# Design review: a minibinder for a Pelobates MD-2-related protein

The target is the MD-2-related lipid-recognition domain-containing protein from Pelobates.

Target sequence: MKTVIVFVFGVNLLCPGENKEWPTHTLCKTKDLESYYKSCDPFQDFGLSILPCDKYLDNAFAMKIGIILRRDANKMRTVLKLSYDGKYLIAVKKLICDDADKRYSFCGRKKGEYLQIDQTVTFHLLIIPKGNYFLELELFNEDDFKLACANITIISS

Starting binder: MEEAKKKLEKLINELLDLFEGTEFEIILKPMVDVILDNPEMLEFFIGLVKGFIANLENDPELKEEKEKKLQEIIEENKEFIEELRKQQ

Folding the sequences together gives this model.
């Protein structure tokens, strides 16, 4: 995991002034489920994992994001937007760190730190229905600075 | 086929009515037309409904009431839901 992050930074330094398109990464590839992500952060690529890698779900999935903070993050909130076959489906906003809620060790971190952010999303879905999903994930600090941005494609067959 | 779509629409509206007048209604309402055009999305919608009810932690009495109503809606439509699941 740490090695992948170092490699991605090296590539970015070679192309100043070009379009900062990051490579597409594979999250999951099985017979019935494919998923990929791409950083939409202009300044960094990053590690993302979403488990389970299975069309059949057991009440929850876990997301892990590994990023380098470009600003202090005393508070953090996420914005998730899901589309199904090109149609807007749902958006969810969640506060994951604030002054009153220090549930996670990754809260209250400083500019320049590497951190792994762990989130579990709970819902009662037995199967990911057939179709193409597009998930936009954004992470913000207390100043509405975008700490992370990912575009996620999910293809359930 | 038109009868099945009418049953689906009625079921979706019964589920959505659990959140009438709340912010969750606004969040869930755009899904209605998607589900009517893609019945396989019904299970996903039910999962979201369960999740929003589970998050009524600040009002346990309301949470229990909505969980009971959800279970009644699912039970009343059990055969229809199973029929839709088999077609997927």
């Amino acid at each position: 995991m740490k090695t992948v992050i170092v490699f991605v930074f090296g590539v970015n330094l070679l192309c100043p002034g070009e379009n900062k398109e990051w490579p597409t990464h594979t999250l999951c590839k099985t017979k019935d489920l494919e998923s990929y992500y791409k950083s939409c952060d202009p300044f960094q690529d990053f590690g993302l994992s979403i488990l389970p890698c299975d069309k059949y779900l057991d009440n929850a999935f876990a997301m892990k994001i590994g990023i380098i903070l470009r600003r202090d993050a005393n508070k953090m909130r996420t914005v998730l937007k899901l589309s199904y076959d090109g149609k807007y489906l749902i958006a969810v906003k969640k506060l994951i760190c604030d002054d009153a809620d220090k549930r996670y060790s990754f809260c209250g971190r400083k500019k320049g730190e590497y951190l792994q952010i762990d989130q579990t999303v709970t819902f009662h879905l037995l199967i990911i229905p057939k179709g193409n999903y597009f998930l936009e994930l954004e992470l913000f600090n207390e100043d509405d600075f975008k700490l992370a941005c990912a575009n996620i494609t999910i293809i359930s067959s | 086929m038109e009868e099945a779509k009418k049953k689906l629409e009625k079921l979706i509206n019964e589920l959505l009515d659990l959140f009438e007048g709340t912010e969750f209604e606004i969040i869930l309402k755009p899904m209605v037309d998607v589900i009517l055009d893609n019945p396989e999305m019904l299970e996903f919608f039910i999962g979201l409904v369960k999740g929003f009810i589970a998050n009524l932690e600040n009002d346990p009495e309301l949470k229990e009431e909505k969980e009971k109503k959800l279970q009644e809606i699912i039970e009343e439509n059990k055969e229809f839901i199973e029929e839709l699941r088999k077609q997927q």

All structures here are computed, so every effect on binding is a prediction, not a measurement.

## Binder helices 2 and 3

The first candidate makes Met31Ile/Val34Met in helix 2. The starting design, which is the initial baseline, has no reliable placement on the target, so neither old residue has known partners. Predicted affinity decreases. The candidate cannot be placed either, leaving no contacts to explain the result.

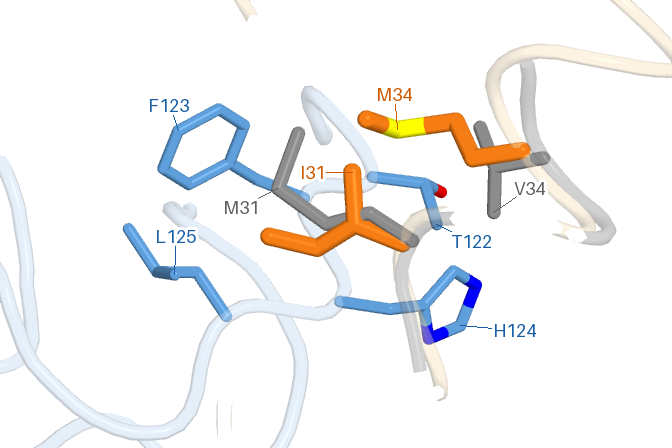
Met31Ile/Val34Met near target Thr122 to Leu125, with the old binder laid onto the new pose, old side chains in gray, new ones in orange and target residues in blue. In every panel, a dashed line is a polar contact in that particular model; the text counts only contacts that most of the models share.

Met31Val/Lys50Leu shortens a helix 2 side chain and removes a positive charge from helix 3 of the same unplaced baseline. Again predicted affinity decreases, and the binding mode stays unresolved.

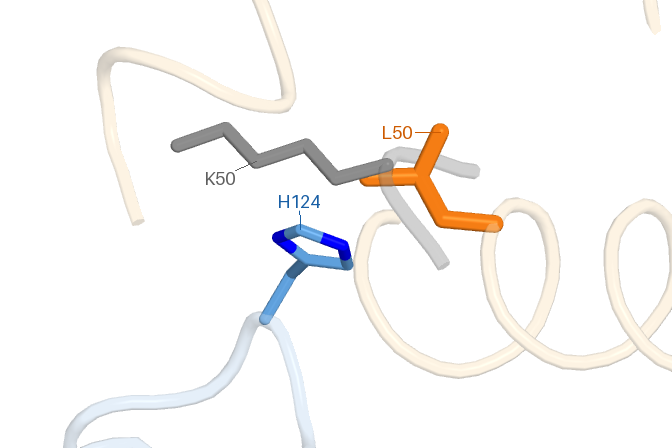
Lys50Leu beside target His124.

Ile27Val/Phe44Ala/Lys50Phe trims a hydrophobic residue on each helix and makes position 50 aromatic, still with no old contacts to go on. The result is a decrease in predicted affinity. No dependable pose emerges, and the three effects cannot be separated.

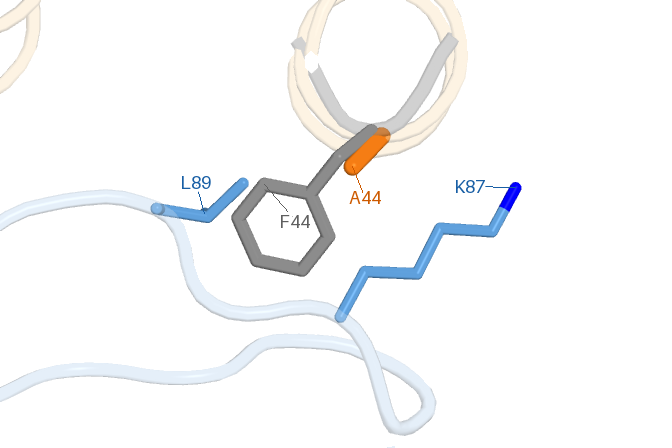
Phe44Ala near target Lys87 and Leu89, with the old binder superimposed on the new pose.

Glu40Tyr/Met41Glu moves an acid one step along helix 3 and adds a ring, at positions with no assigned partners. Predicted affinity decreases. With placement still uncertain, the cause is unknown, and the starting design remains the baseline.

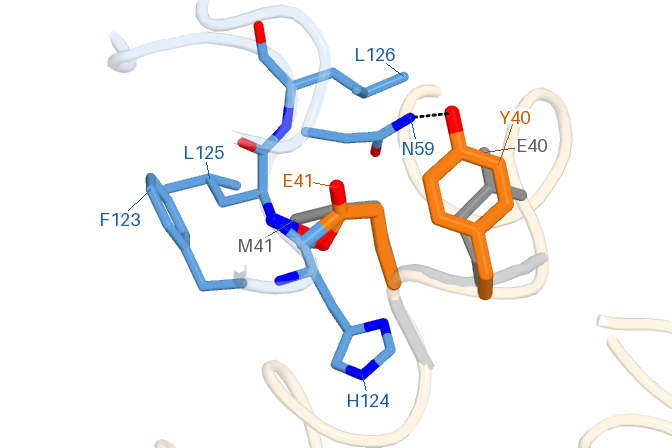
Glu40Tyr/Met41Glu near target Asn59 and Phe123 to Leu126, with the old binder laid onto the new pose.

Glu43Val replaces another helix 3 acid, also without known partners, with a small branched hydrophobic residue. Predicted affinity increases, and this becomes the baseline. The binder now takes a defined position, with Val43 against Ile127 in a target loop. That largely nonpolar loop probably suits valine better than a carboxylate, which is costly to strip of water.

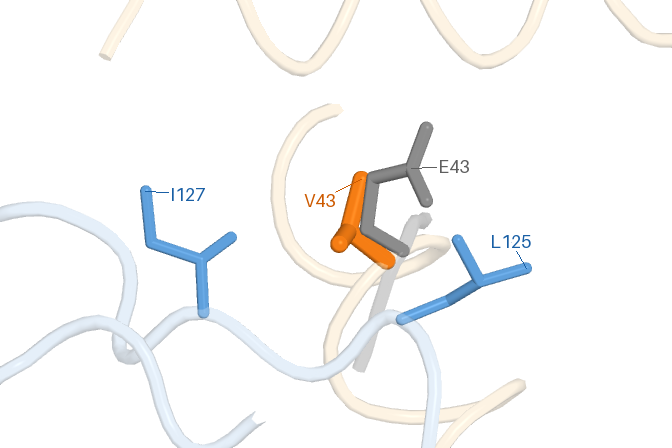
Glu43Val with target Leu125 and Ile127.

## Where the target's strands meet the Pro129 loop

Phe44Val/Ala54Glu alters two helix 3 residues. Binder Phe44 spans target Leu82 and Leu89 in the strands and Leu126 and Pro129 in the loop, while binder Ala54 has no consistent partner. Predicted affinity decreases, and the pose becomes uncertain. Losing the bridging ring may be too much for this baseline, although the added acid could also be responsible.

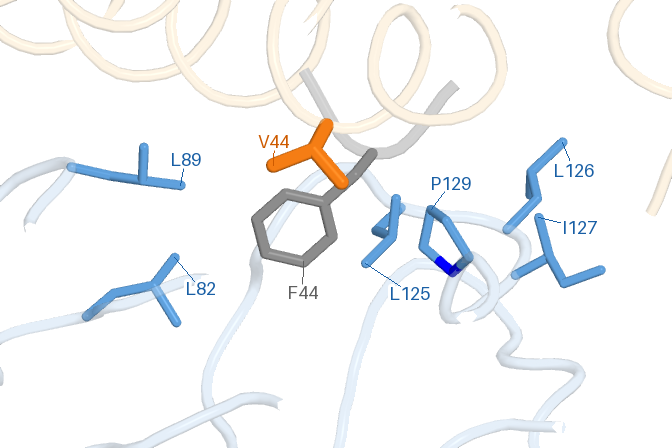
Phe44Val among target Leu82, Leu89, Leu125 to Ile127 and Pro129.

Next is Met41Arg/Gly51Asp, also on helix 3. Binder Met41 lies against target Tyr84, Leu89 and Pro129, and Gly51 grazes target Thr122. Predicted affinity decreases sharply, and the binder loses its defined placement. A charge in the methionine's hydrophobic site is a likely cause, but the aspartate may contribute.

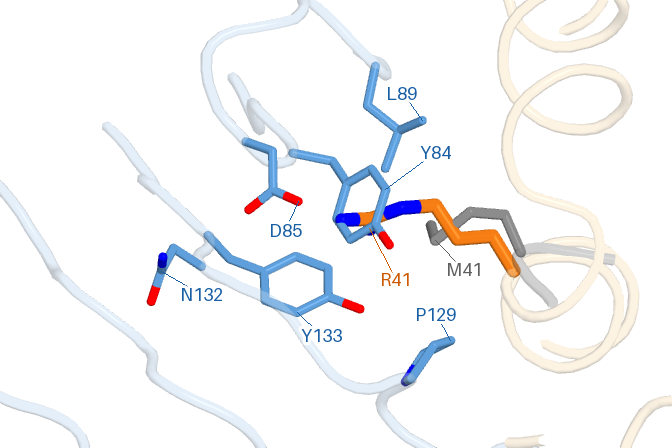
Met41Arg laid onto the earlier pose, near target Tyr84, Leu89, Pro129 and Tyr133.

In Leu28Val/Gln87Glu, the old helix 2 leucine only brushes target Ile90, and the helix 4 glutamine has no regular contact. Predicted affinity is essentially unchanged, so neither edit is kept. Val28 still brushes Ile90, and Glu87 just reaches target Lys130. Binder Gln88 gains a backbone hydrogen bond to target Lys55 while binder Met31 loses its packing against Ile90, shifts that may offset each other.

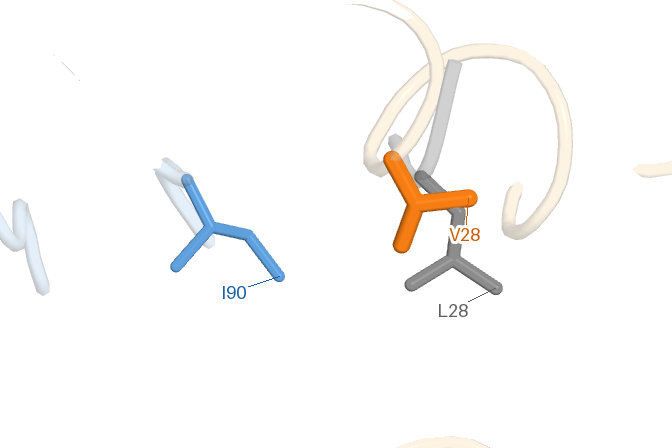
Leu28Val beside target Ile90.

## The strand face from Leu82 to Lys94

Leu48Phe/Asn55Glu/Leu70Tyr changes two light contacts on helix 3, Leu48 with target Ile90 and Asn55 with target Lys94. Leu70, on helix 4, has no steady partner. Predicted affinity increases, and all three edits join the baseline. Phe48 packs against Ile90, Glu55 forms a salt bridge with Lys94, and Tyr70 stays out of the interface. The ring plausibly fills space that leucine leaves open, and the acid complements the lysine, but neither effect is isolated.

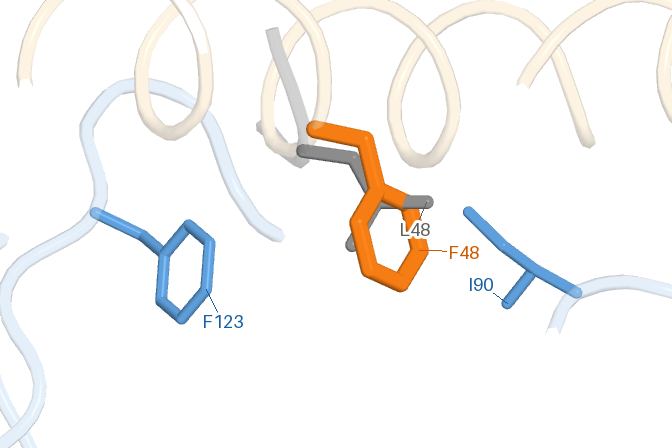
Leu48Phe with target Ile90 and Phe123.

Glu40Gln/Phe44Val brings back the valine at binder position 44 with a different companion. Glu40 rests on target Pro129, and Phe44 covers target Leu82, Leu89 and Pro129. This time predicted affinity increases, and both edits are carried forward. Gln40 keeps Pro129 and adds a hydrogen bond to target Tyr84, while Val44 retains only Pro129. The new bond may outweigh the lost packing, or binder Phe48 may now make a ring at 44 dispensable. The earlier loss with Phe44Val therefore does not rule out valine here.

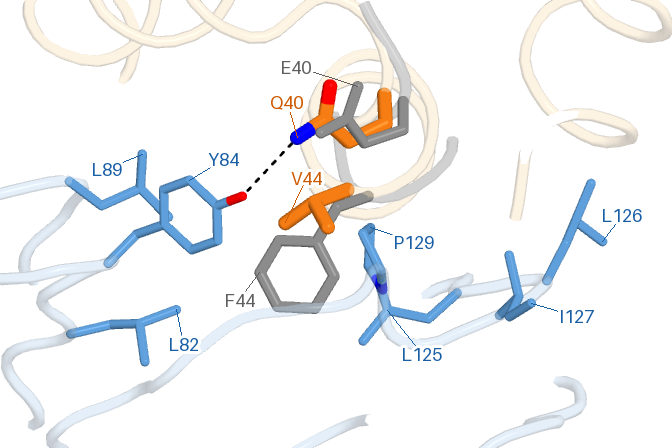
Glu40Gln/Phe44Val with target Leu82, Tyr84, Leu89, Leu125 to Ile127 and Pro129.

Val34Leu lengthens a helix 2 side chain that sits against target Tyr84 and Leu89. Predicted affinity decreases, so valine stays. Leucine meets the same two residues, and the contacts alone do not explain the loss. The site may simply fit a compact side chain better.

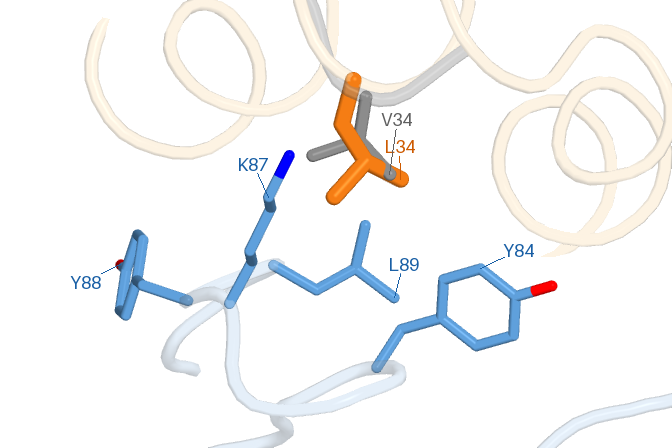
Val34Leu with target Tyr84, Lys87, Tyr88 and Leu89.

Met41Asn puts a short amide where the binder's methionine nestles among target Tyr84, Leu89, Pro129 and Tyr133. A large decrease in predicted affinity follows, and no reliable pose remains. This single edit isolates position 41. Asparagine probably lacks both the reach and the nonpolar surface to fill the site, which fits the earlier losses involving glutamate and arginine.

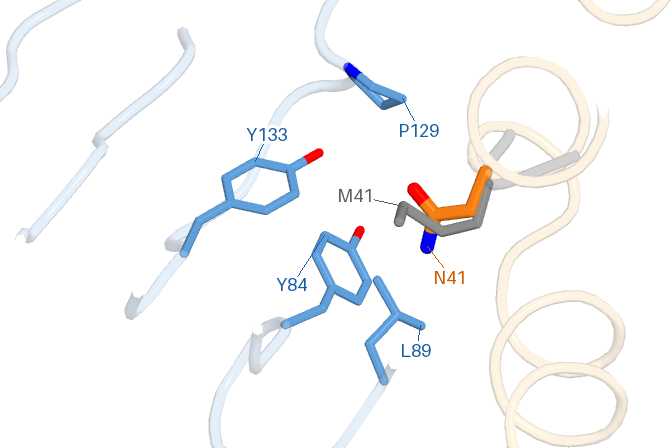
Met41Asn laid onto the earlier pose, among target Tyr84, Leu89, Pro129 and Tyr133.

## The target loop from Phe123 to Pro129

Lys5Arg/Arg85Glu edits helices 1 and 4. Binder Lys5 has no lasting target contact, and Arg85 skims target Leu126 and Ile127. Predicted affinity increases, making this the baseline. Neither new residue holds a contact with the target, although binder Phe48 now also packs against target Phe123. The benefit may be indirect, perhaps a small change in how the binder sits, and cannot be assigned to either edit.

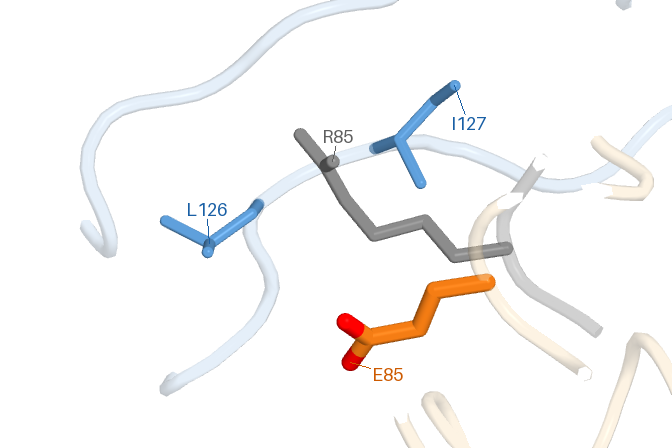
Arg85Glu near target Leu126 and Ile127.

Gln40Asn/Phe48Tyr/Lys50Ala changes three interface residues on helix 3. Gln40 hydrogen-bonds to target Tyr84 and touches Pro129, Phe48 lies among target Leu82, Ile90, Val92 and Phe123, and Lys50 leans on target His124. Predicted affinity decreases, and the baseline stands. Asn40 keeps Pro129 but loses the hydrogen bond, Tyr48 loses Leu82, and Ala50 still meets His124. Binder Gln88 picks up Pro129. The shorter amide may fall short of Tyr84, and the added hydroxyl may suit the nonpolar patch poorly, but the edits are not tested apart.

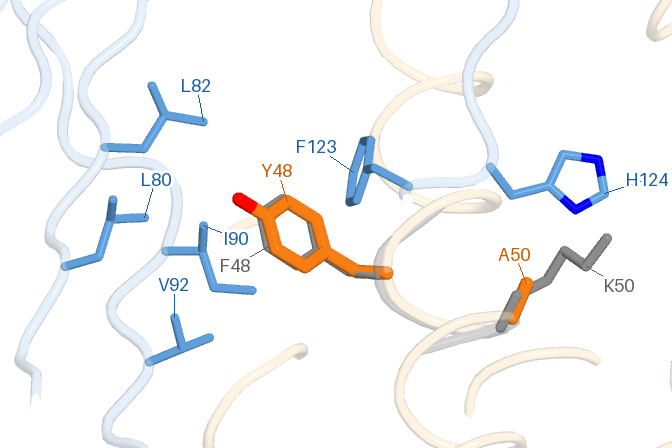
Phe48Tyr/Lys50Ala with target Leu80, Leu82, Ile90, Val92, Phe123 and His124.

## Around target Tyr84, Lys87 and Tyr88

In Met41Pro/Glu55Gln, the old methionine contacts target Tyr84, Pro129 and Tyr133, while the glutamate by now only grazes target Lys94. Predicted affinity decreases steeply. Pro41 keeps only Tyr84, Gln55 has no stable partner, and binder Gln40 comes off Pro129. Nearby, binder Val34 gains packing and Asp37 a salt bridge with target Lys87, and binder Asn38 trades packing for a hydrogen bond to Tyr84, without making up the loss. Proline probably underfills the methionine's site and may distort helix 3, though removing the acid could also matter.

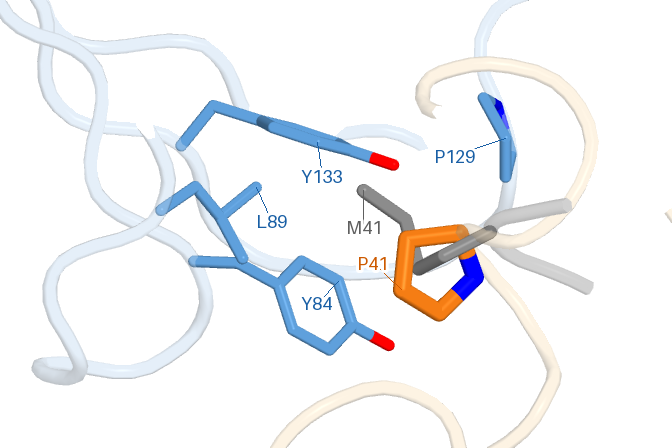
Met41Pro with target Tyr84, Leu89, Pro129 and Tyr133.

Pro30Val/Asp37Gln alters helix 2, where Pro30 rests against target Tyr88 and Asp37 lightly touches target Lys87. Predicted affinity decreases greatly, and the binder can no longer be placed with confidence. Proline often packs well against aromatic rings and may also shape this helix, while aspartate offers a charge opposite to the lysine's. Either loss could be responsible.

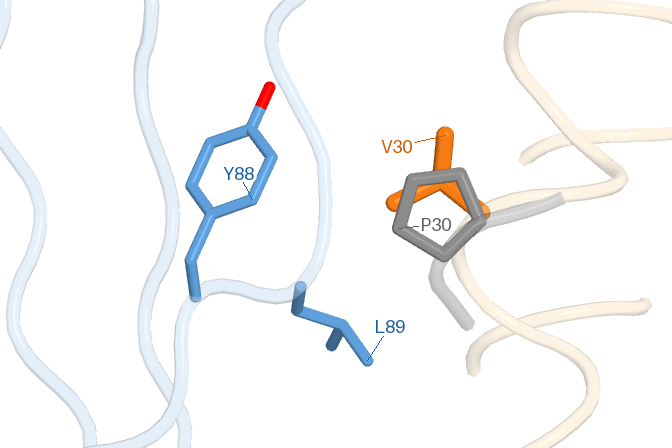
Pro30Val with target Tyr88 and Leu89.

## The whole interface

The best design carries Lys5Arg/Glu40Gln/Glu43Val/Phe44Val/Leu48Phe/Asn55Glu/Leu70Tyr/Arg85Glu. Its predicted affinity is far higher than that of the starting design, and its interface is modeled with confidence.

Final binder: MEEARKKLEKLINELLDLFEGTEFEIILKPMVDVILDNPQMLVVFIGFVKGFIAELENDPELKEEKEKKYQEIIEENKEFIEELEKQQ

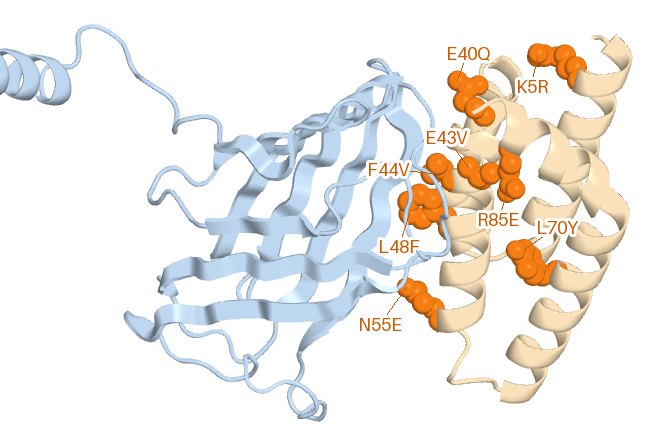
The final complex, with the target in pale blue, the binder in pale orange and side chains that differ from the start as orange spheres.

The predictions favor a mostly hydrophobic face on binder helices 2 and 3, covering the target's strands and the adjacent loop. On helix 3, the clearest preferences are a long nonpolar methionine at 41, against target Tyr84, Pro129 and Tyr133, and valine over glutamate at 43. Binder Val43 and Val44 both end up against target Leu125 and Pro129. Combined edits also support phenylalanine at 48, among target Leu82, Ile90, Val92 and Phe123, and glutamine at 40, long enough to hydrogen-bond to target Tyr84.

On helix 2, the predictions favor compact Val34 against target Tyr84 and Leu89, and keeping Pro30, which meets target Tyr88, together with Asp37. Binder Ile27 and Met31 cover target Ile90. Binder Asn38, Lys50, Phe52 and Gln88 complete the interface at target Tyr84, His124, Val92 and Ile127, respectively. The salt bridge to target Lys94 does not persist, so it looks secondary to packing.

The changes to avoid, by these predictions, are a charged, polar or proline residue at binder position 41 and a bulkier residue at 34. Asparagine at 40 and tyrosine at 48 are also suspect, though the evidence against them comes from one combined candidate.